The target is an orphan protein from Pseudoalteromonadaceae.

Target sequence: MSDIQFLNVDLEIESKQDIAQLVSDLGKSAMVLHYDKDETRQLARIEANIDVTSPDSAINHLCELIESCSRNALKQWLTCTKRTFDIGFQSGRNPKCFNQALHADTLLRISAIGAGIEITLYPVE

Starting minibinder sequence: MSEEKFEEFLEKLKNADIEERVKLINEFLSEVKKEAGPKLAKVLEFAQKFLKNVKSKKALEKFLLRLYKDVAKGPYEGGDEMLRMISRMLKVIQ

Here is the predicted structure of the unmutated complex.
């Protein structure tokens, strides 16, 4: 019925402290899909502002934006309790085998900025 | 948007070529933004930036699937109805 395919990568960040400068810096070159604040935390979801074709390329692009943030934004990044690249796929039955790889250098880059990985499957009917 | 109006949109979408489908979907998203809360409206606005570059059936399917994902990640007020409308558009173009 539906085919398996890579959709996009969302950078998900959360902090008990203010992250407005971090979100502002990232928003200059990325799409801020969600930025929510309450008494206990701030959270944001950011996507690349370019057409990405693989998780590897999307993550490298977002890493570059994070690495080039202002000093104050990087201080806010360091306060985050969640720093995650969420890789989104449409689930499906075809192809019978589906692969998406992260290059070894990409894994090192993710680790260097203190981020993790999530995978989300969307059974879009 | 009323169900009757949405069904008329889907009928036009079914019978359109790719260039007209892009135009129809762009107009549809603009109409939905008028009724959407500010957070959902921003998501739809970001999506519209990529819509102009869509030139094929496969690219349009991927566009709608990416929009589905962005809305599903919410929560957004009105998000569930938006997901249902996106799913119905996908069924028409697939």
């Amino acid at each position: 019925m539906s085919d398996i395919q890579f959709l996009n990568v969302d950078l998900e960040i959360e902090s008990k402290q203010d992250i407005a400068q971090l979100v502002s810096d990232l928003g200059k070159s990325a799409m801020v899909l969600h930025y929510d604040k309450d008494e206990t935390r701030q959270l944001a979801r950011i996507e690349a502002n370019i057409d990405v074709t693989s998780p590897d390329s999307a993550i490298n692009h977002l890493c570059e934006l994070i690495e080039s943030c202002s000093r104050n934004a990087l201080k806010q990044w360091l306060t985050c309790t969640k720093r995650t690249f969420d890789i989104g796929f449409q689930s499906g039955r075809n192809p019978k085998c589906f692969n998406q790889a992260l290059h070894a250098d990409t894994l090192l880059r993710i680790s260097a900025i203190g981020a993790g990985i999530e995978i989300t499957l969307y059974p879009v009917e | 948007m009323s169900e009757e109006k949405f069904e008329e949109f889907l009928e036009k979408l079914k019978n359109a070529d790719i260039e007209e489908r892009v135009k129809l979907i762009n107009e549809f998203l603009s109409e939905v933004k008028k009724e959407a809360g500010p957070k959902l409206a921003k998501v739809l606005e970001f999506a519209q930036k990529f819509l102009k570059n869509v030139k094929s059936k496969k690219a349009l399917e991927k566009f709608l699937l990416r929009l589905y994902k962005d809305v599903a990640k919410g929560p957004y007020e009105g998000g569930d109805e938006m997901l249902r409308m996106i799913s119905r558009m996908l069924k028409v173009i697939q």

All structures and binding outcomes here are a computer model's predictions, not measurements.

The first candidate changes the binder's K to S at position 62 and K to L at position 69, and predicted binding is far weaker. In the starting design, which remains the parent, K62 only grazes the target, while K69 forms salt bridges with target D10 and E47 and rests against L7, N8 and Y122. The candidate cannot be placed reliably on the target. Losing the charge pairing may contribute, but the effects of the edits cannot be separated.

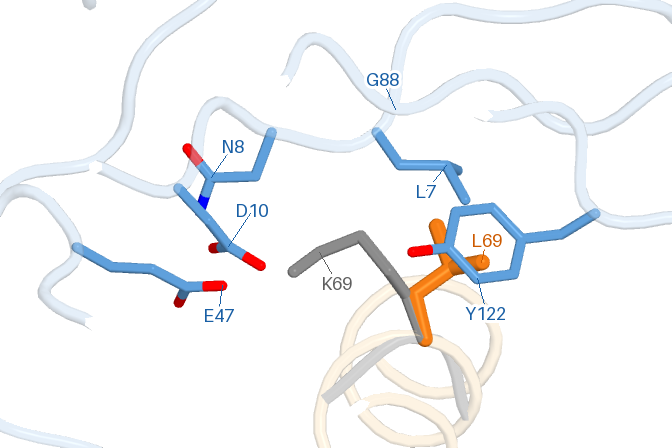
K to L at position 69, overlaid on the parent's pose, with the old side chain gray, the new one orange and target residues, including D10, E47 and Y122, blue. Only one of the repeated predictions is pictured each time, with dashes for its possible hydrogen bonds; only those that persist from model to model count as bonds in the text.

With G to D at position 74, predicted affinity is essentially unchanged. The glycine, in a binder loop, brushes target R45; the aspartate forms a salt bridge with it and lies against target H34. Binder K73 meanwhile loses its backbone hydrogen bond to R45, so gains and losses may cancel. The edit is not kept.

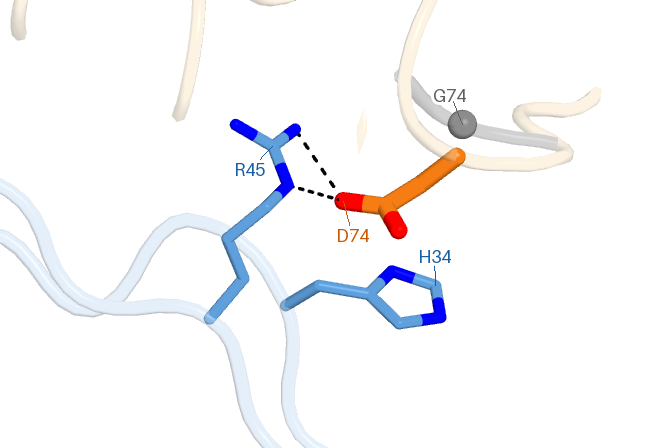
G to D at position 74, beside target H34 and R45.

Changing K to E at position 73 and K to H at position 91 is predicted to impair binding severely. Binder K73 pairs with target E12 and D86 and lies along R45 and Y122, whereas binder K91 hardly reaches target E125. No dependable pose emerges, and the parent stays. Repulsion between the new glutamate and the target's acidic residues is a plausible cause, although that edit is not tested alone.

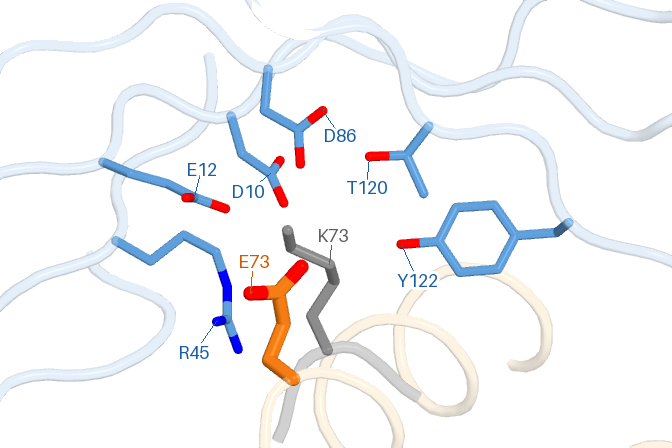
K to E at position 73, with target D10, E12, R45, D86 and Y122.

A candidate with L to F at position 90 and K to L at position 91 is predicted to bind worse. The new side chains turn glancing contacts into packing, against target V124 and E125 respectively. Elsewhere, binder R66 trades its salt bridge with target D51 for one with E47 and stops packing against L7, and binder F50 loses target I50. These rearrangements may outweigh the local gains, and both edits are dropped.

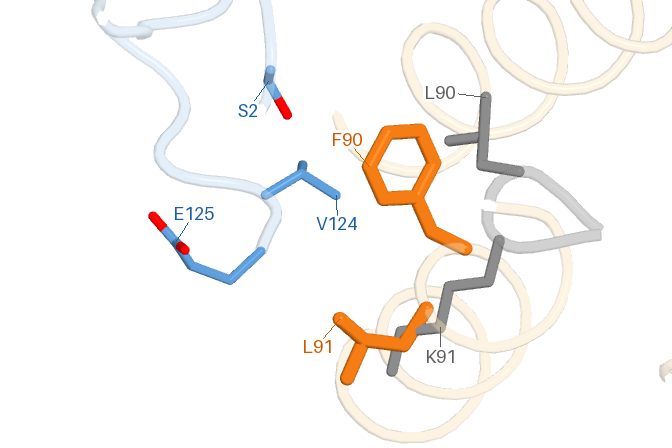
L to F at position 90 and K to L at position 91, near target V124 and E125.

When F to M at position 46 is combined with K to F at position 69, predicted affinity falls sharply. In the parent, F46 covers the hydrophobic target residues M31 and L33, and K69 pairs with target D10 and E47. The candidate has no trustworthy pose from which to read new contacts. Either the altered packing or the lost charge could be responsible, and neither edit carries forward.

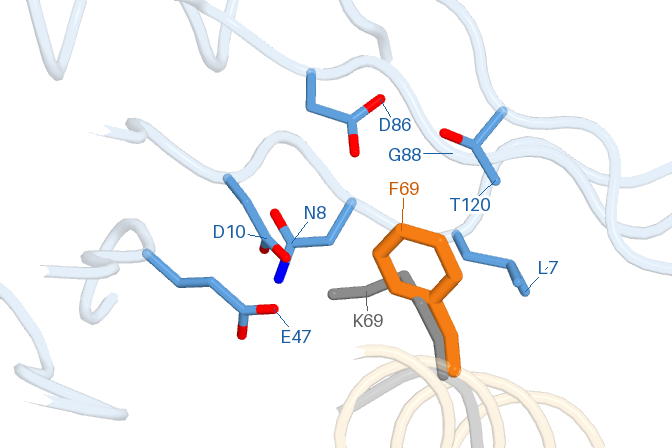
K to F at position 69, among target L7, N8, D10 and E47.

The single edit K to L at position 73 is expected to give a much weaker binder. The model finds no convincing placement for it, and the parent is retained. Leucine keeps some of lysine's hydrocarbon bulk but offers nothing polar to target E12 and D86, which suggests that a purely hydrophobic side chain suits this charged patch poorly.

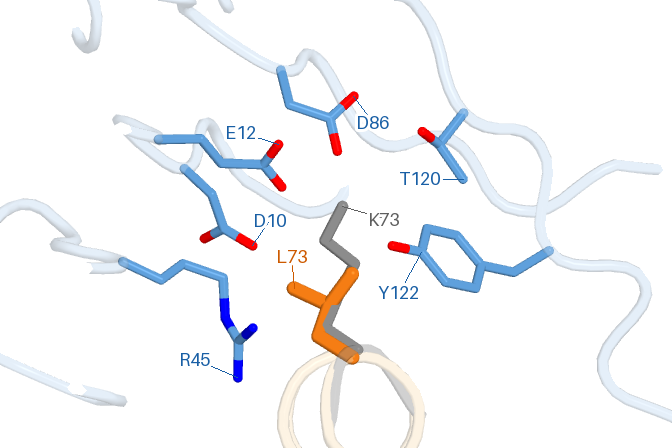
K to L at position 73, overlaid on the parent's pose, with target E12, R45, D86 and Y122.

Changing R to I at position 66 makes predicted binding stronger. The arginine, on binder helix 4, forms a salt bridge with target D51, hydrogen bonds to the backbone of L7 and V52, and leans on L7. Isoleucine gives up the polar contacts and sits against target L7 and N8. Binder K62 now meets target L7 and binder K69 gains a hydrogen bond to target N8, though binder Y76 loses its bond to the backbone of target L33. A compact hydrophobic side chain seems to let the helix settle better onto this strand. This candidate becomes the parent.

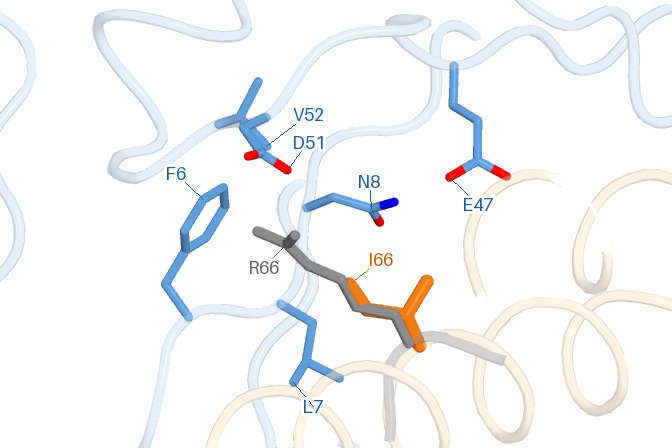
R to I at position 66, with target L7, N8, D51 and V52.

With K to H at position 62, the candidate is predicted to bind far worse. Histidine keeps the lysine's contact with target L7 and adds a hydrogen bond to its backbone. The hydrogen bonds from binder K69 to target N8 and from the backbone of binder K73 to target R45 disappear, but the contacts do not explain so large a drop. The parent keeps K62.

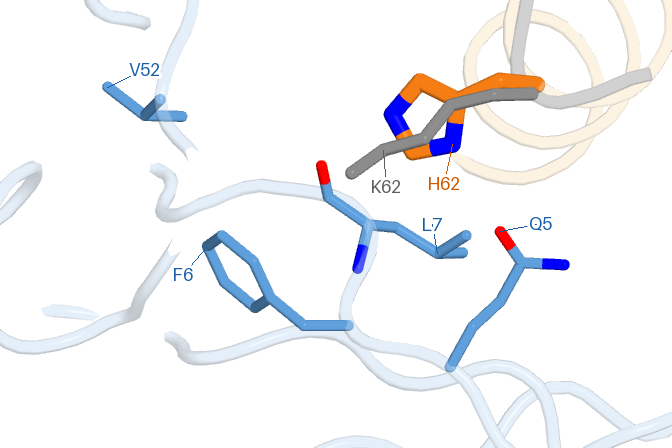
K to H at position 62, near target Q5, F6, L7 and V52.

The edit K to W at position 69 leaves predicted binding about level. Lysine's salt bridges to target D10 and E47 and hydrogen bond to N8 give way to a hydrogen bond with target Q90 and packing against Y122 and P123. The whole binder shifts, rearranging its contacts around target M31 and losing the salt bridge from binder K39 to target D36. A positive charge at position 69 thus appears replaceable when a large ring that can donate a hydrogen bond finds other partners. The edit is not adopted.

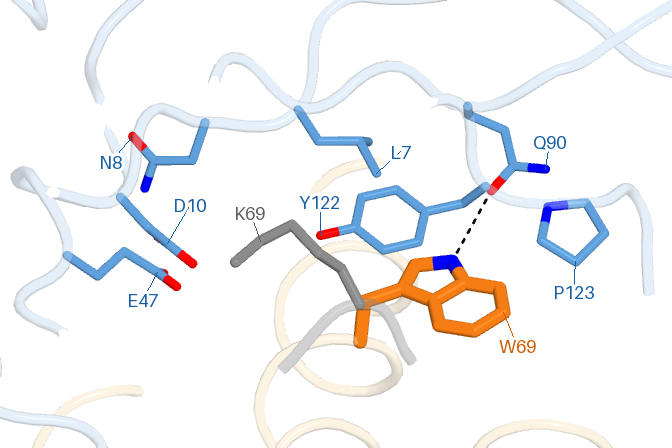
K to W at position 69, with target D10, E47, Q90, Y122 and P123.

Next come F to R at position 50 and N to R at position 53, and predicted affinity rises. Both sit on binder helix 3, where F50 touches target M31 and N49 and N53 has no lasting contact. R50 still reaches target M31 and adds a salt bridge with E47, while R53 lies against target D51 and pairs with its charge. Arginine's long stem and positive tip plausibly suit this acidic stretch, though the share of each edit is unknown. Both pass into the new parent.

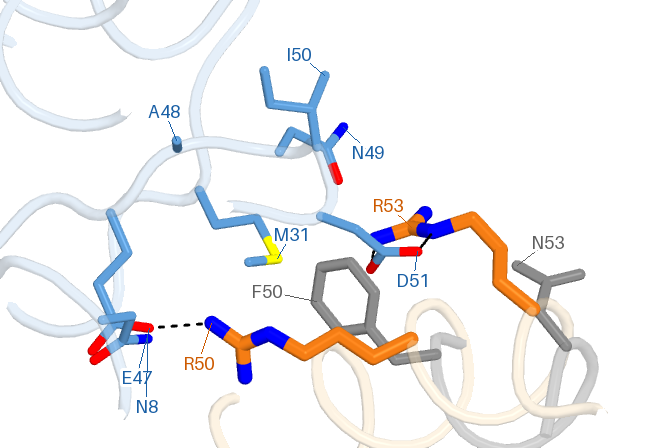
F to R at position 50 and N to R at position 53, facing target M31, E47, N49 and D51.

Together, E to G at position 45 and Y to W at position 68 are predicted to improve binding. Binder position 45, on helix 3, makes no stable target contact before or after. On helix 4, the tyrosine meets only target V124, whereas the broader tryptophan spans Y122 and V124. That added packing is the visible explanation, but an indirect effect of removing a negative charge from the binder cannot be excluded. The candidate takes over as parent with both edits.

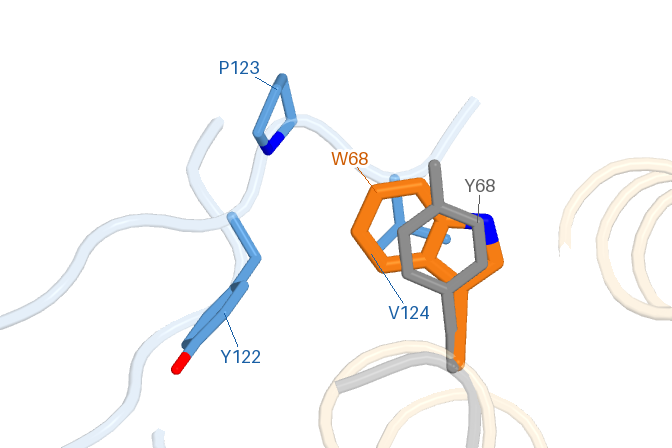
Y to W at position 68, beside target Y122, P123 and V124.

The candidate carrying K to M at position 62 and L to I at position 65 is expected to be a weaker binder. In this parent, K62 rests on target L7 and hydrogen bonds to the backbone of V52; methionine cannot donate that bond and touches target Q5 instead. Isoleucine keeps the leucine's contacts with target L7, Q90 and V124 but loses Q5, and binder I66 slips off target N8. Either edit could be loosening the fit of helix 4, and neither is kept.

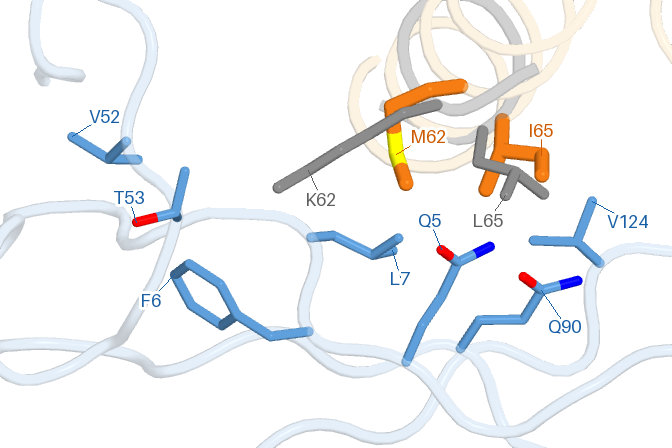
K to M at position 62 and L to I at position 65, with target Q5, L7, V52, Q90 and V124.

After R to N at position 53 and W to Y at position 68, both returns to starting residues, predicted binding is weaker. Asparagine loses the arginine's packing and salt bridge with target D51, and tyrosine holds target V124 but not Y122. This is consistent with the larger side chains being useful for their reach, without showing which matters more. The parent stands.

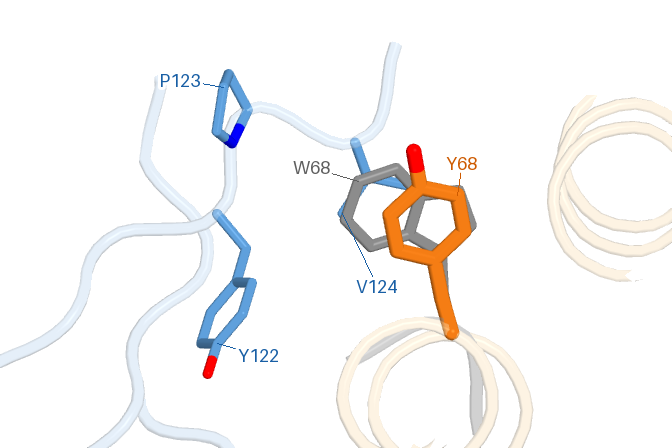
W to Y at position 68, near target Y122, P123 and V124.

Changing K to R at position 39 makes no appreciable difference to predicted affinity. Either residue forms a salt bridge from binder helix 3 to target D36. Arginine adds contact with target H34, while binder R53 loses its packing against target D51. The shared positive charge seems sufficient here, and the lysine stays.

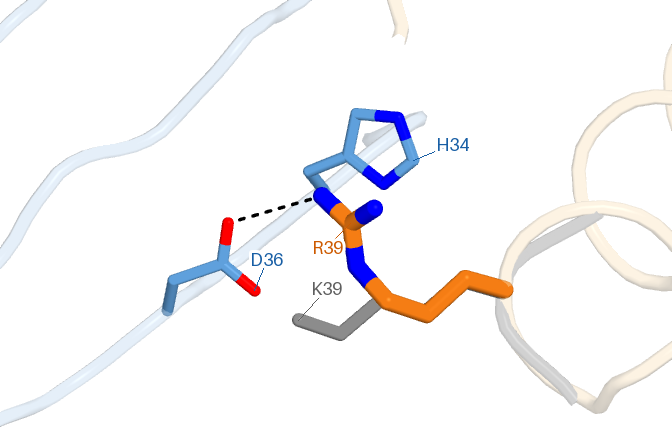
K to R at position 39, beside target H34 and D36.

Pairing R to V at position 50 with W to Y at position 68 is predicted to impair binding. Valine touches target M31 but cannot replace the salt bridge to E47, tyrosine again gives up target Y122, and binder R53 no longer lies against target D51. Lost charge pairing and reduced aromatic coverage could both contribute. The candidate is set aside.

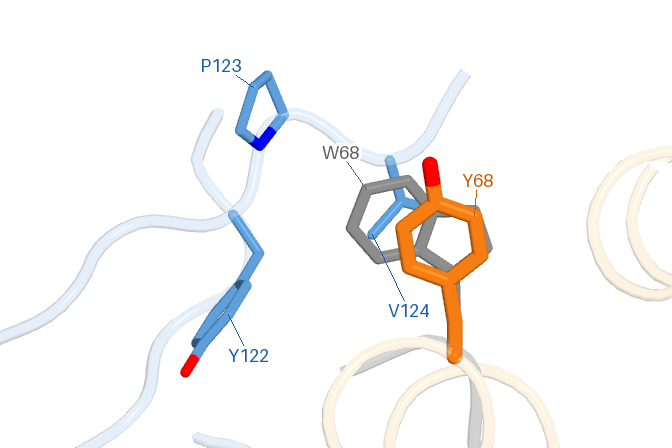
W to Y at position 68, with target Y122, P123 and V124.

With R to N at position 53 and I to R at position 66, predicted affinity falls. Binder R66 takes over the salt bridge to target D51 from position 53 and regains its hydrogen bonds to the backbone of target L7 and V52. However, target N8 loses both the isoleucine's packing and the hydrogen bond from binder K69, and binder K62 switches its hydrogen bonding from target V52 to Q5 and F6. It appears more favorable to reach D51 from helix 3 and leave a compact residue at position 66, so the parent is unchanged.

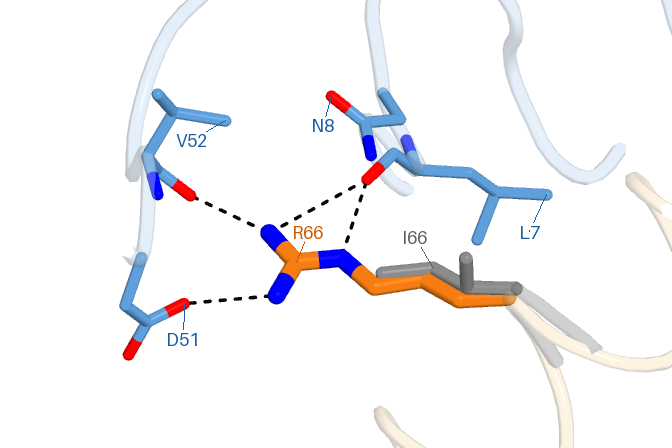
I to R at position 66, among target L7, N8, D51 and V52.

A candidate with K to N at position 73 is predicted to bind about as well as the parent. The lysine's salt bridges with target D10, E12 and D86 are lost, but asparagine stays against target R45 and hydrogen bonds to Y122. Set beside the leucine and glutamate results, which come from an earlier parent, this suggests a need for a polar, non-acidic side chain more than for a positive charge. The edit is not carried forward.

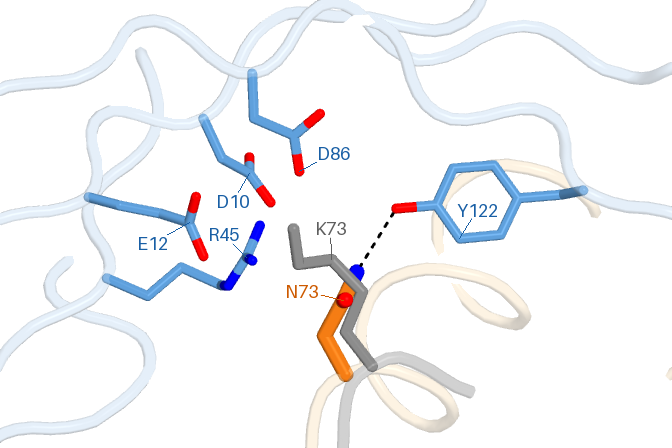
K to N at position 73, with target D10, E12, R45, D86 and Y122.

The best design overall is the last parent, which carries E to G at position 45, F to R at position 50, N to R at position 53, R to I at position 66 and Y to W at position 68. Its predicted binding is far stronger than that of the starting design, and its interface is modelled with confidence.

Final sequence: MSEEKFEEFLEKLKNADIEERVKLINEFLSEVKKEAGPKLAKVLGFAQKRLKRVKSKKALEKFLLILWKDVAKGPYEGGDEMLRMISRMLKVIQ

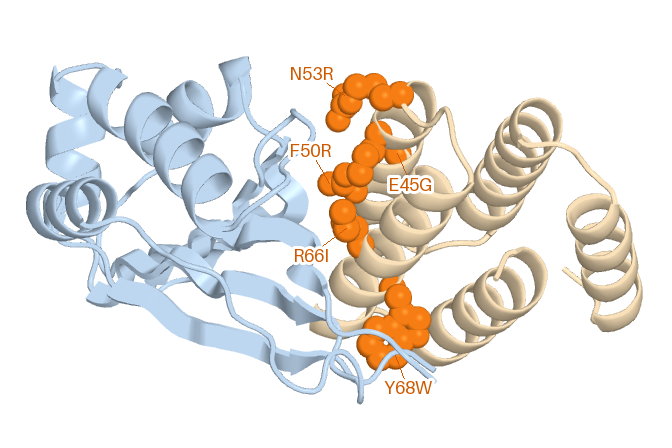
The whole final complex, with the target pale blue, the binder pale orange and the side chains that differ from the start as orange spheres.

The predictions favor a binder that lays hydrophobic side chains on the target's strands and meets the neighboring acidic residues with basic or polar ones. Helix 4 carries much of the interface. There, the preferred arrangement has aliphatic L65 and I66 over target L7, a broad aromatic W68 across target Y122 and V124, and K62 reaching the backbone of target V52. Of the retained edits, only isoleucine at position 66 shows its benefit in isolation. Lysine suits position 69, facing target D10 and E47, although tryptophan is tolerated in a shifted pose, and position 73 accepts lysine or asparagine.

On helix 3, the favored pattern is positive charge at binder positions 39, 50 and 53, opposite target D36, E47 and D51 respectively, with binder F46 covering target M31, V32 and L33. Binder K42 also hydrogen bonds to the backbone of target V32, and the loop residue Y76 to target H34 and R45, though neither binder position is varied.

The clearest things to avoid are leucine at position 73 and histidine at position 62, each of which alone greatly weakens predicted binding. Glutamate at position 73 and leucine or phenylalanine at position 69 are also suspect, on the evidence of paired edits. Extra contacts from positions 39, 74, 90 and 91 bring no predicted gain in these candidates, so any new contact is best weighed against what it displaces elsewhere.